Mutating a minibinder against a DUF4258 domain-containing protein

The target was a DUF4258 domain-containing protein from the Terrabacteria group.

Target sequence: MQFRYSRHSLERQVLRELPPGMAEVVFSQADNHYYDSLTRALVAVKRMLFQGVERDVALTYLWNVEQEIICITIHPLKDGQKERRVQNERWTPYESESAL

Starting binder sequence: NDPEIVKQAESILKDKFKERDQIVEKNPKSPKVKELGEKLAKFEPKFYEILEKAKKSISEELLIEFNLLKMDFFNLLEDMQLEASQ

All structures and effects on binding described here came from computational prediction, not laboratory measurement.

Trial 1. L68T and D79E changed binder helix 3, where Leu68 lay against the target's Arg12 and Ile72, and Asp79 formed a salt bridge with its Lys78. The pair ranked far worse and was dropped. No reliable pose emerged. Losing leucine's hydrophobic bulk was a plausible cause, but neither mutation was tested alone.

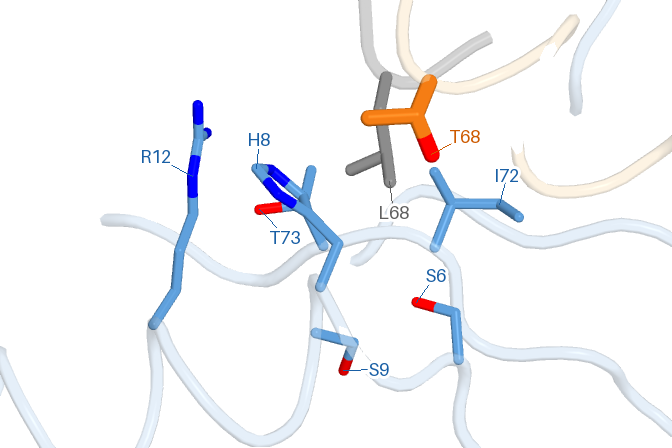
L68T near target Arg12 and Ile72, with the old side chain gray, the new one orange and target residues blue. These views use one predicted model apiece and draw its polar contacts as dashes; the text goes by what most predictions agree on, which may be fewer bonds.

Trial 2. N67Q lengthened a helix 3 amide that touched target Ile72. It ranked higher and became the baseline. Gln67 hydrogen-bonded to the backbone of target Thr39, probably thanks to its extra reach. That apparently outweighed the loss of contacts from binder Leu68 and Asp72 to target Arg12.

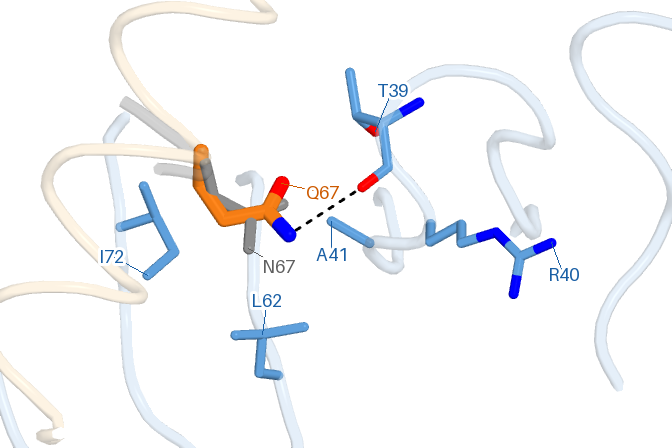
N67Q with target Thr39, Arg40 and Ile72.

Trial 3. E60D shortened a helix 3 glutamate that paired with target Arg4 and rested on target Ile70. It was predicted to bind worse, so Glu60 stayed. Aspartate kept the salt bridge but lost the packing, suggesting that charge alone was not enough.

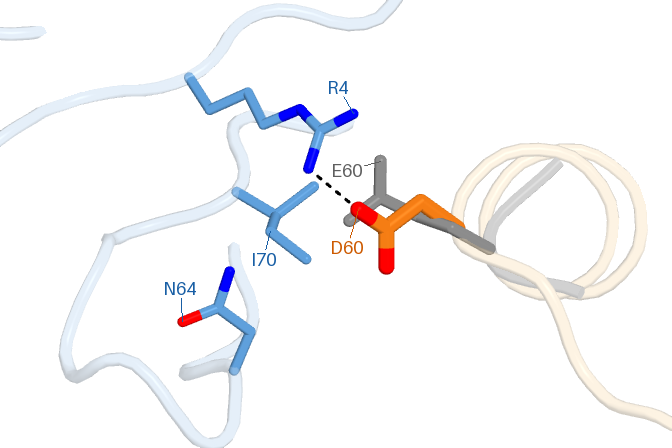
E60D with target Arg4, Asn64 and Ile70.

Trial 4. I5R in helix 1 and E49A in helix 2 replaced residues with no consistent target contact. The result was a predicted gain, and both were carried forward. Ala49 made no steady contact either, and Arg5 sat near target Arg40, a normally repulsive pairing. The contacts did not explain the gain.

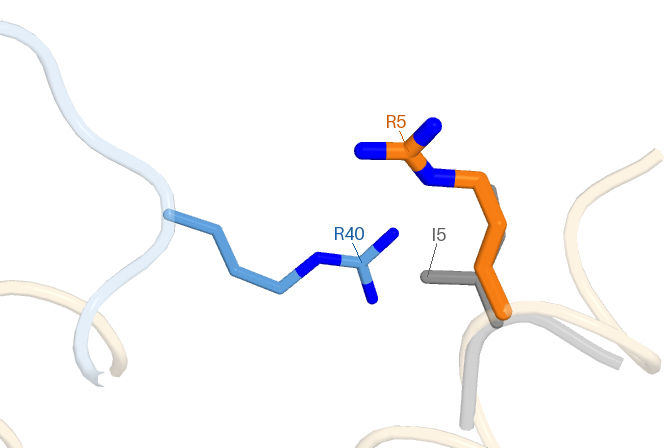
I5R with target Arg40.

Trial 5. F74R replaced a helix 3 ring that lay against target Leu38 and Thr39. A large predicted loss ruled it out. The binder could not be placed reliably, perhaps because a flexible, charged side chain suited this patch much less than a flat, nonpolar one.

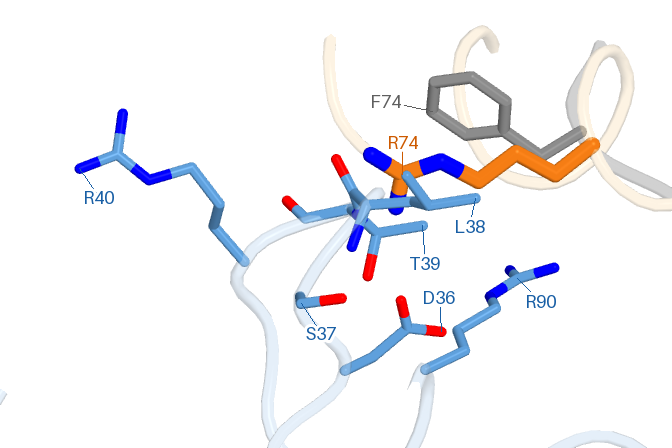
F74R, overlaid on the earlier design's pose, with target Leu38, Thr39 and Arg90.

Trial 6. E60P and Q67R altered the glutamate contacting target Arg4 and Ile70 and the glutamine bonded to target Thr39. The variant ranked far lower and was discarded. It had no dependable pose. Proline can disrupt a helix, and arginine may have crowded the interface, but their effects could not be separated.

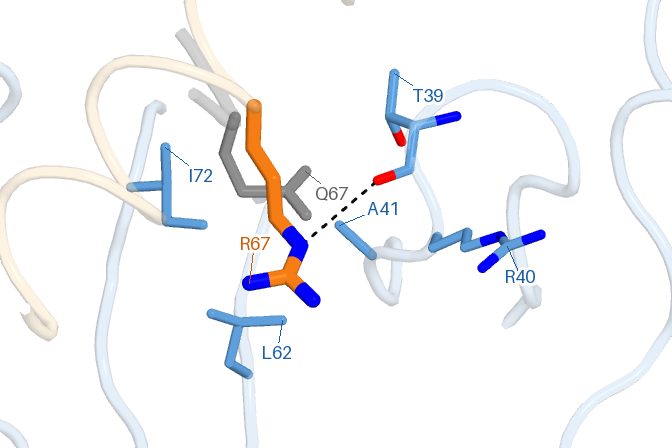
Q67R with target Thr39, Arg40 and Ile72.

Trial 7. I64L moved the branch point of a helix 3 side chain nestled among target Ser6, Ile70 and Ile72. It ranked worse, leaving the baseline unchanged. Leucine missed Ile72, and binder Glu60 lost its packing against Ile70, so shape seemed to matter as well as hydrophobicity.

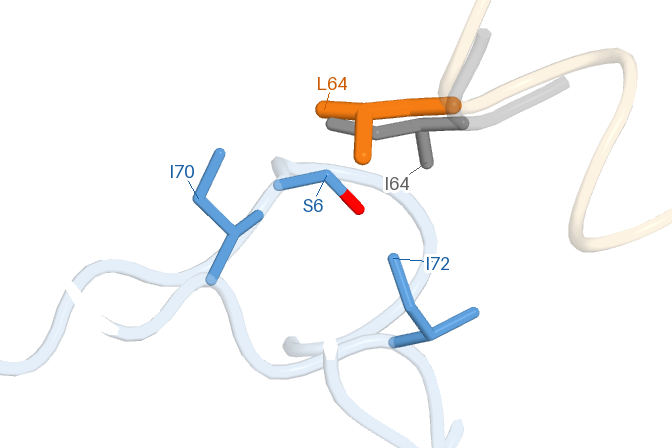
I64L with target Ser6, Ile70 and Ile72.

Trial 8. K70A trimmed a helix 3 lysine that leaned on target Thr39 and hydrogen-bonded to its backbone. Predicted to bind better, this became the baseline. Ala70 only grazed Thr39, while binder Ile12 gained contact with target Leu38 and binder Met71 left target Thr60. The smaller residue may have let helix 1 settle against the target.

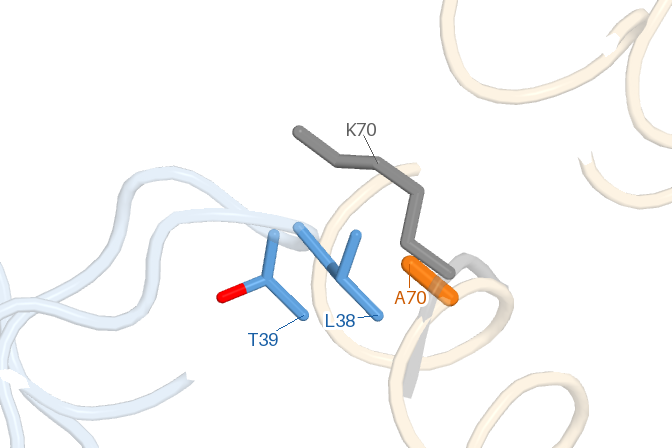
K70A with target Leu38 and Thr39.

Trial 9. Q8E and M71N came together. Gln8 in helix 1 touched and hydrogen-bonded to target Arg40, while Met71 in helix 3 rested on target Thr73. The ranking hardly moved, and neither was kept. Glu8 packed against Arg40 and formed a salt bridge with it, Asn71 had no steady contact, and binder Gln67 reached target Ile72. The effects could have been small or offsetting.

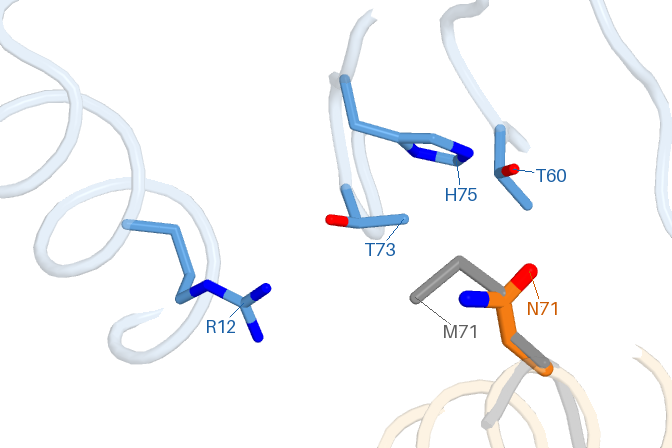
M71N with target Thr60, Thr73 and His75.

Trial 10. L63E and M71N made two helix 3 positions polar, where Leu63 had touched target Leu62 and Met71 target Thr73. The pair ranked about level with the baseline, which stood. Glu63 still met Leu62, probably through its methylenes, and Asn71 brushed target Thr60, Thr73 and His75. Binder Gln67 gained packing with target Ile72, and binder Asp72 a salt bridge with target Arg12, possibly compensating.

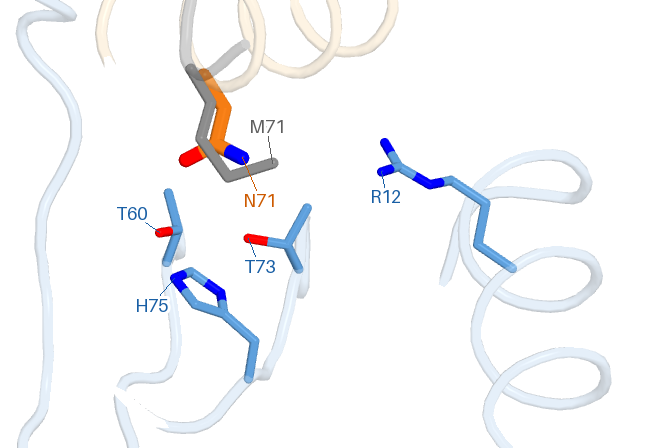
M71N with target Arg12, Thr60, Thr73 and His75.

Trial 11. L68I reshaped the leucine that now sat against target His8 and Ile72. It was predicted to destabilize the complex and was set aside. Ile68 touched target His8, Ser9 and Arg12 but not Ile72, while binder Gln67 and Asp72 gained the same contacts as in trial 10. As at binder position 64, direct hydrophobic packing on Ile72 appeared important.

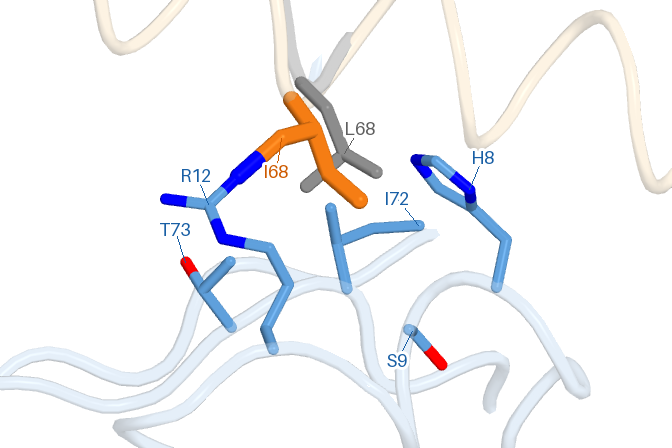
L68I with target His8, Ser9, Arg12 and Ile72.

Trial 12. Q8E alone replaced the glutamine that touched and hydrogen-bonded to target Arg40. Predicted binding was essentially unchanged, and Gln8 remained. Glu8 formed a salt bridge with Arg40, apparently an even trade, perhaps because a charged group costs more to remove from water.

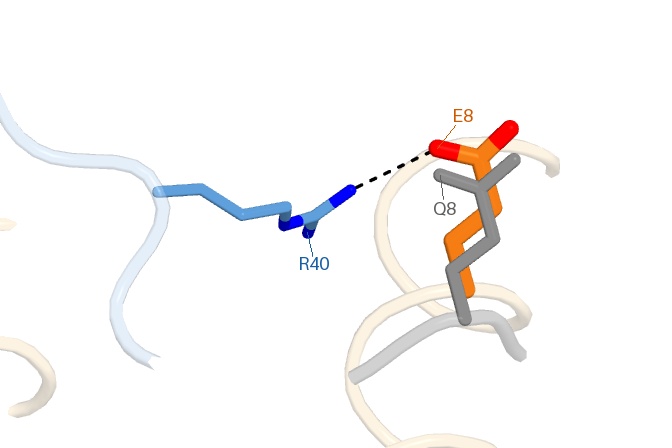
Q8E with target Arg40.

Trial 13. I12L changed a helix 1 residue in contact with target Leu38 and Arg40. It ranked far lower and was rejected. Leu12 retained only Leu38, and binder Lys16 lost its own contact with that residue. Isoleucine's shape probably helped seat helix 1 on this target loop.

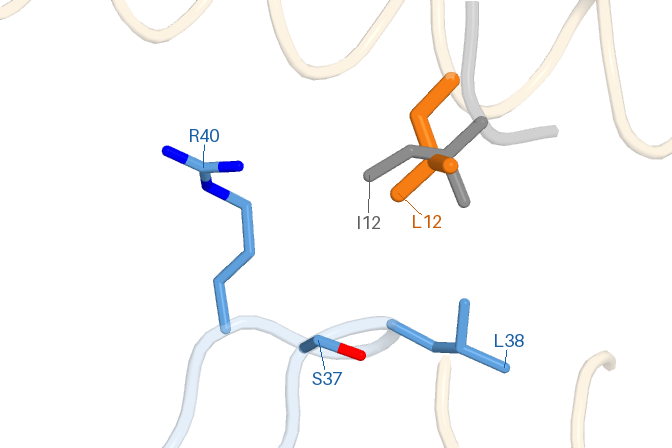
I12L with target Ser37, Leu38 and Arg40.

Trial 14. E60Q neutralized Glu60, which in this baseline touched target Ile70 without a steady salt bridge. The predicted loss was large, and glutamate stayed. Gln60 still met Ile70, but contacts shifted elsewhere: binder Gln67 switched its backbone partner from target Thr39 to Arg40, and binder Ile12 and Ile64 lost target Leu38 and Ser6, respectively. A negative charge near target Arg4 may have helped align the binder.

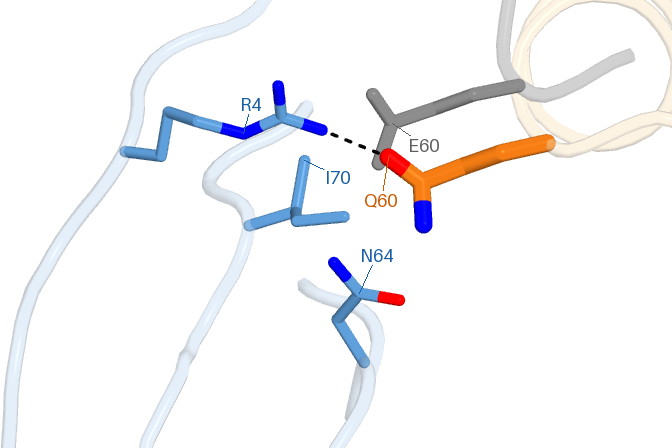
E60Q with target Arg4, Asn64 and Ile70.

Trial 15. N1Q altered the binder's first residue, in a loop without lasting target contact. It ranked about the same and was not adopted. Gln1 found no steady partner either, consistent with a terminus that contributed little.

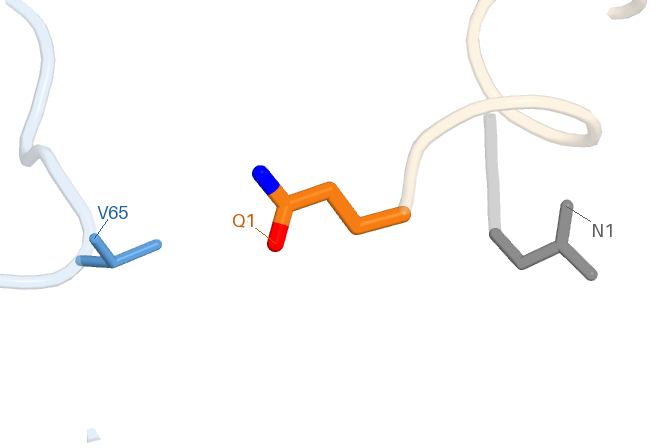
N1Q with target Val65, the old binder overlaid on the new pose.

Trial 16. F74M exchanged the ring on target Leu38 and Thr39 for a flexible hydrophobic chain. The variant was predicted to bind far worse, so Phe74 was retained. No trustworthy pose was found. Together with F74R, this suggested a need for the ring's broad, rigid surface.

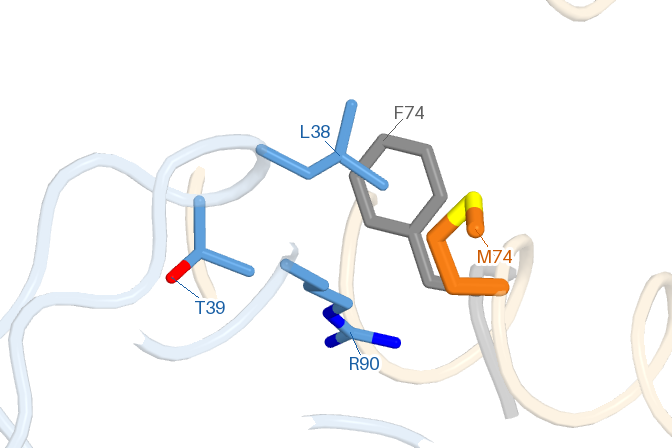
F74M with target Leu38, Thr39 and Arg90.

Trial 17. E60R reversed the charge of the glutamate resting on target Ile70. It ranked far worse and was dropped. Arg60 kept that packing and hydrogen-bonded to target Asn64, but lay close to target Arg4. Binder Gln67 again switched to target Arg40, while binder Ile12 and Phe74 lost target Leu38 and Thr39, respectively. The resemblance to E60Q pointed to the missing negative charge, with repulsion possibly contributing.

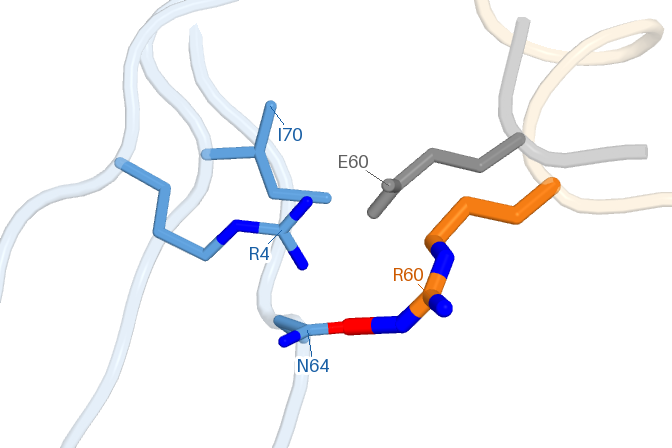
E60R with target Arg4, Asn64 and Ile70.

Trial 18. F66L shrank a helix 3 residue that only skimmed target Thr39. A large predicted loss followed, and the baseline held. Leu66 had no steady target contact, binder Leu63 lost target Leu62, and binder Met71 regained target Thr60. These shifts hardly explained so large a drop, though the ring may have supported the binder's own fold.

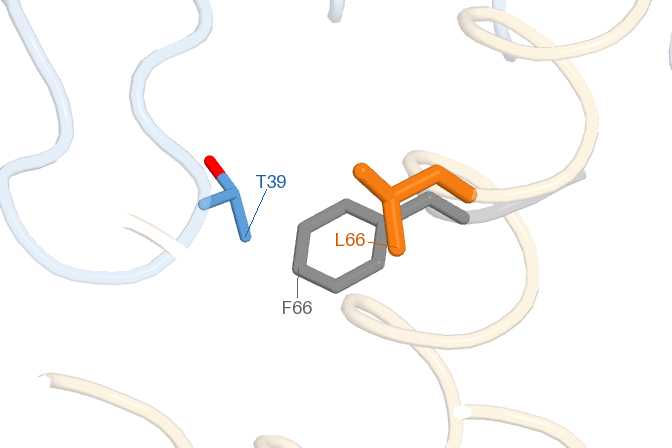
F66L with target Thr39.

The best design was the baseline from trial 8, carrying I5R, E49A, N67Q and K70A. It ranked far higher than the start, and its interface was predicted with confidence.

Final binder sequence: NDPERVKQAESILKDKFKERDQIVEKNPKSPKVKELGEKLAKFEPKFYAILEKAKKSISEELLIEFQLLAMDFFNLLEDMQLEASQ

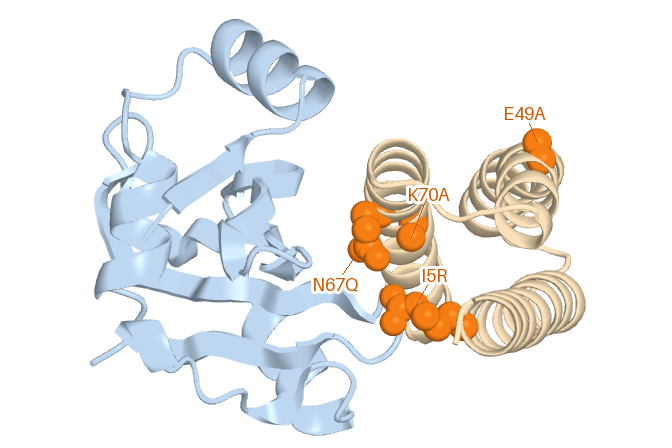
The final complex, with the target pale blue, the binder pale orange and side chains that differ from the start as orange spheres.

Against this target, the predictions favored precisely shaped hydrophobic residues on the binder: Ile64 and Leu68 against target Ile72, and Ile12 and aromatic Phe74 against the target loop around Leu38. They also favored glutamate at binder position 60, apparently for both length and charge, glutamine at 67 to reach the backbone of target Thr39, small alanine at 70 and phenylalanine at 66. Binder Asn75, Glu78, Asp79 and Leu82 met a largely basic target patch of Lys78, Gln81, Arg84, Arg85 and Arg90, although none was tested alone.

Binder positions 1, 8, 63 and 71 tolerated the polar replacements tried, and I5R and E49A were supported only as a pair. The predictions argued against shortening, neutralizing or reversing the acid at binder position 60, removing the rings at 66 or 74, and treating leucine and isoleucine as interchangeable at 12, 64 or 68.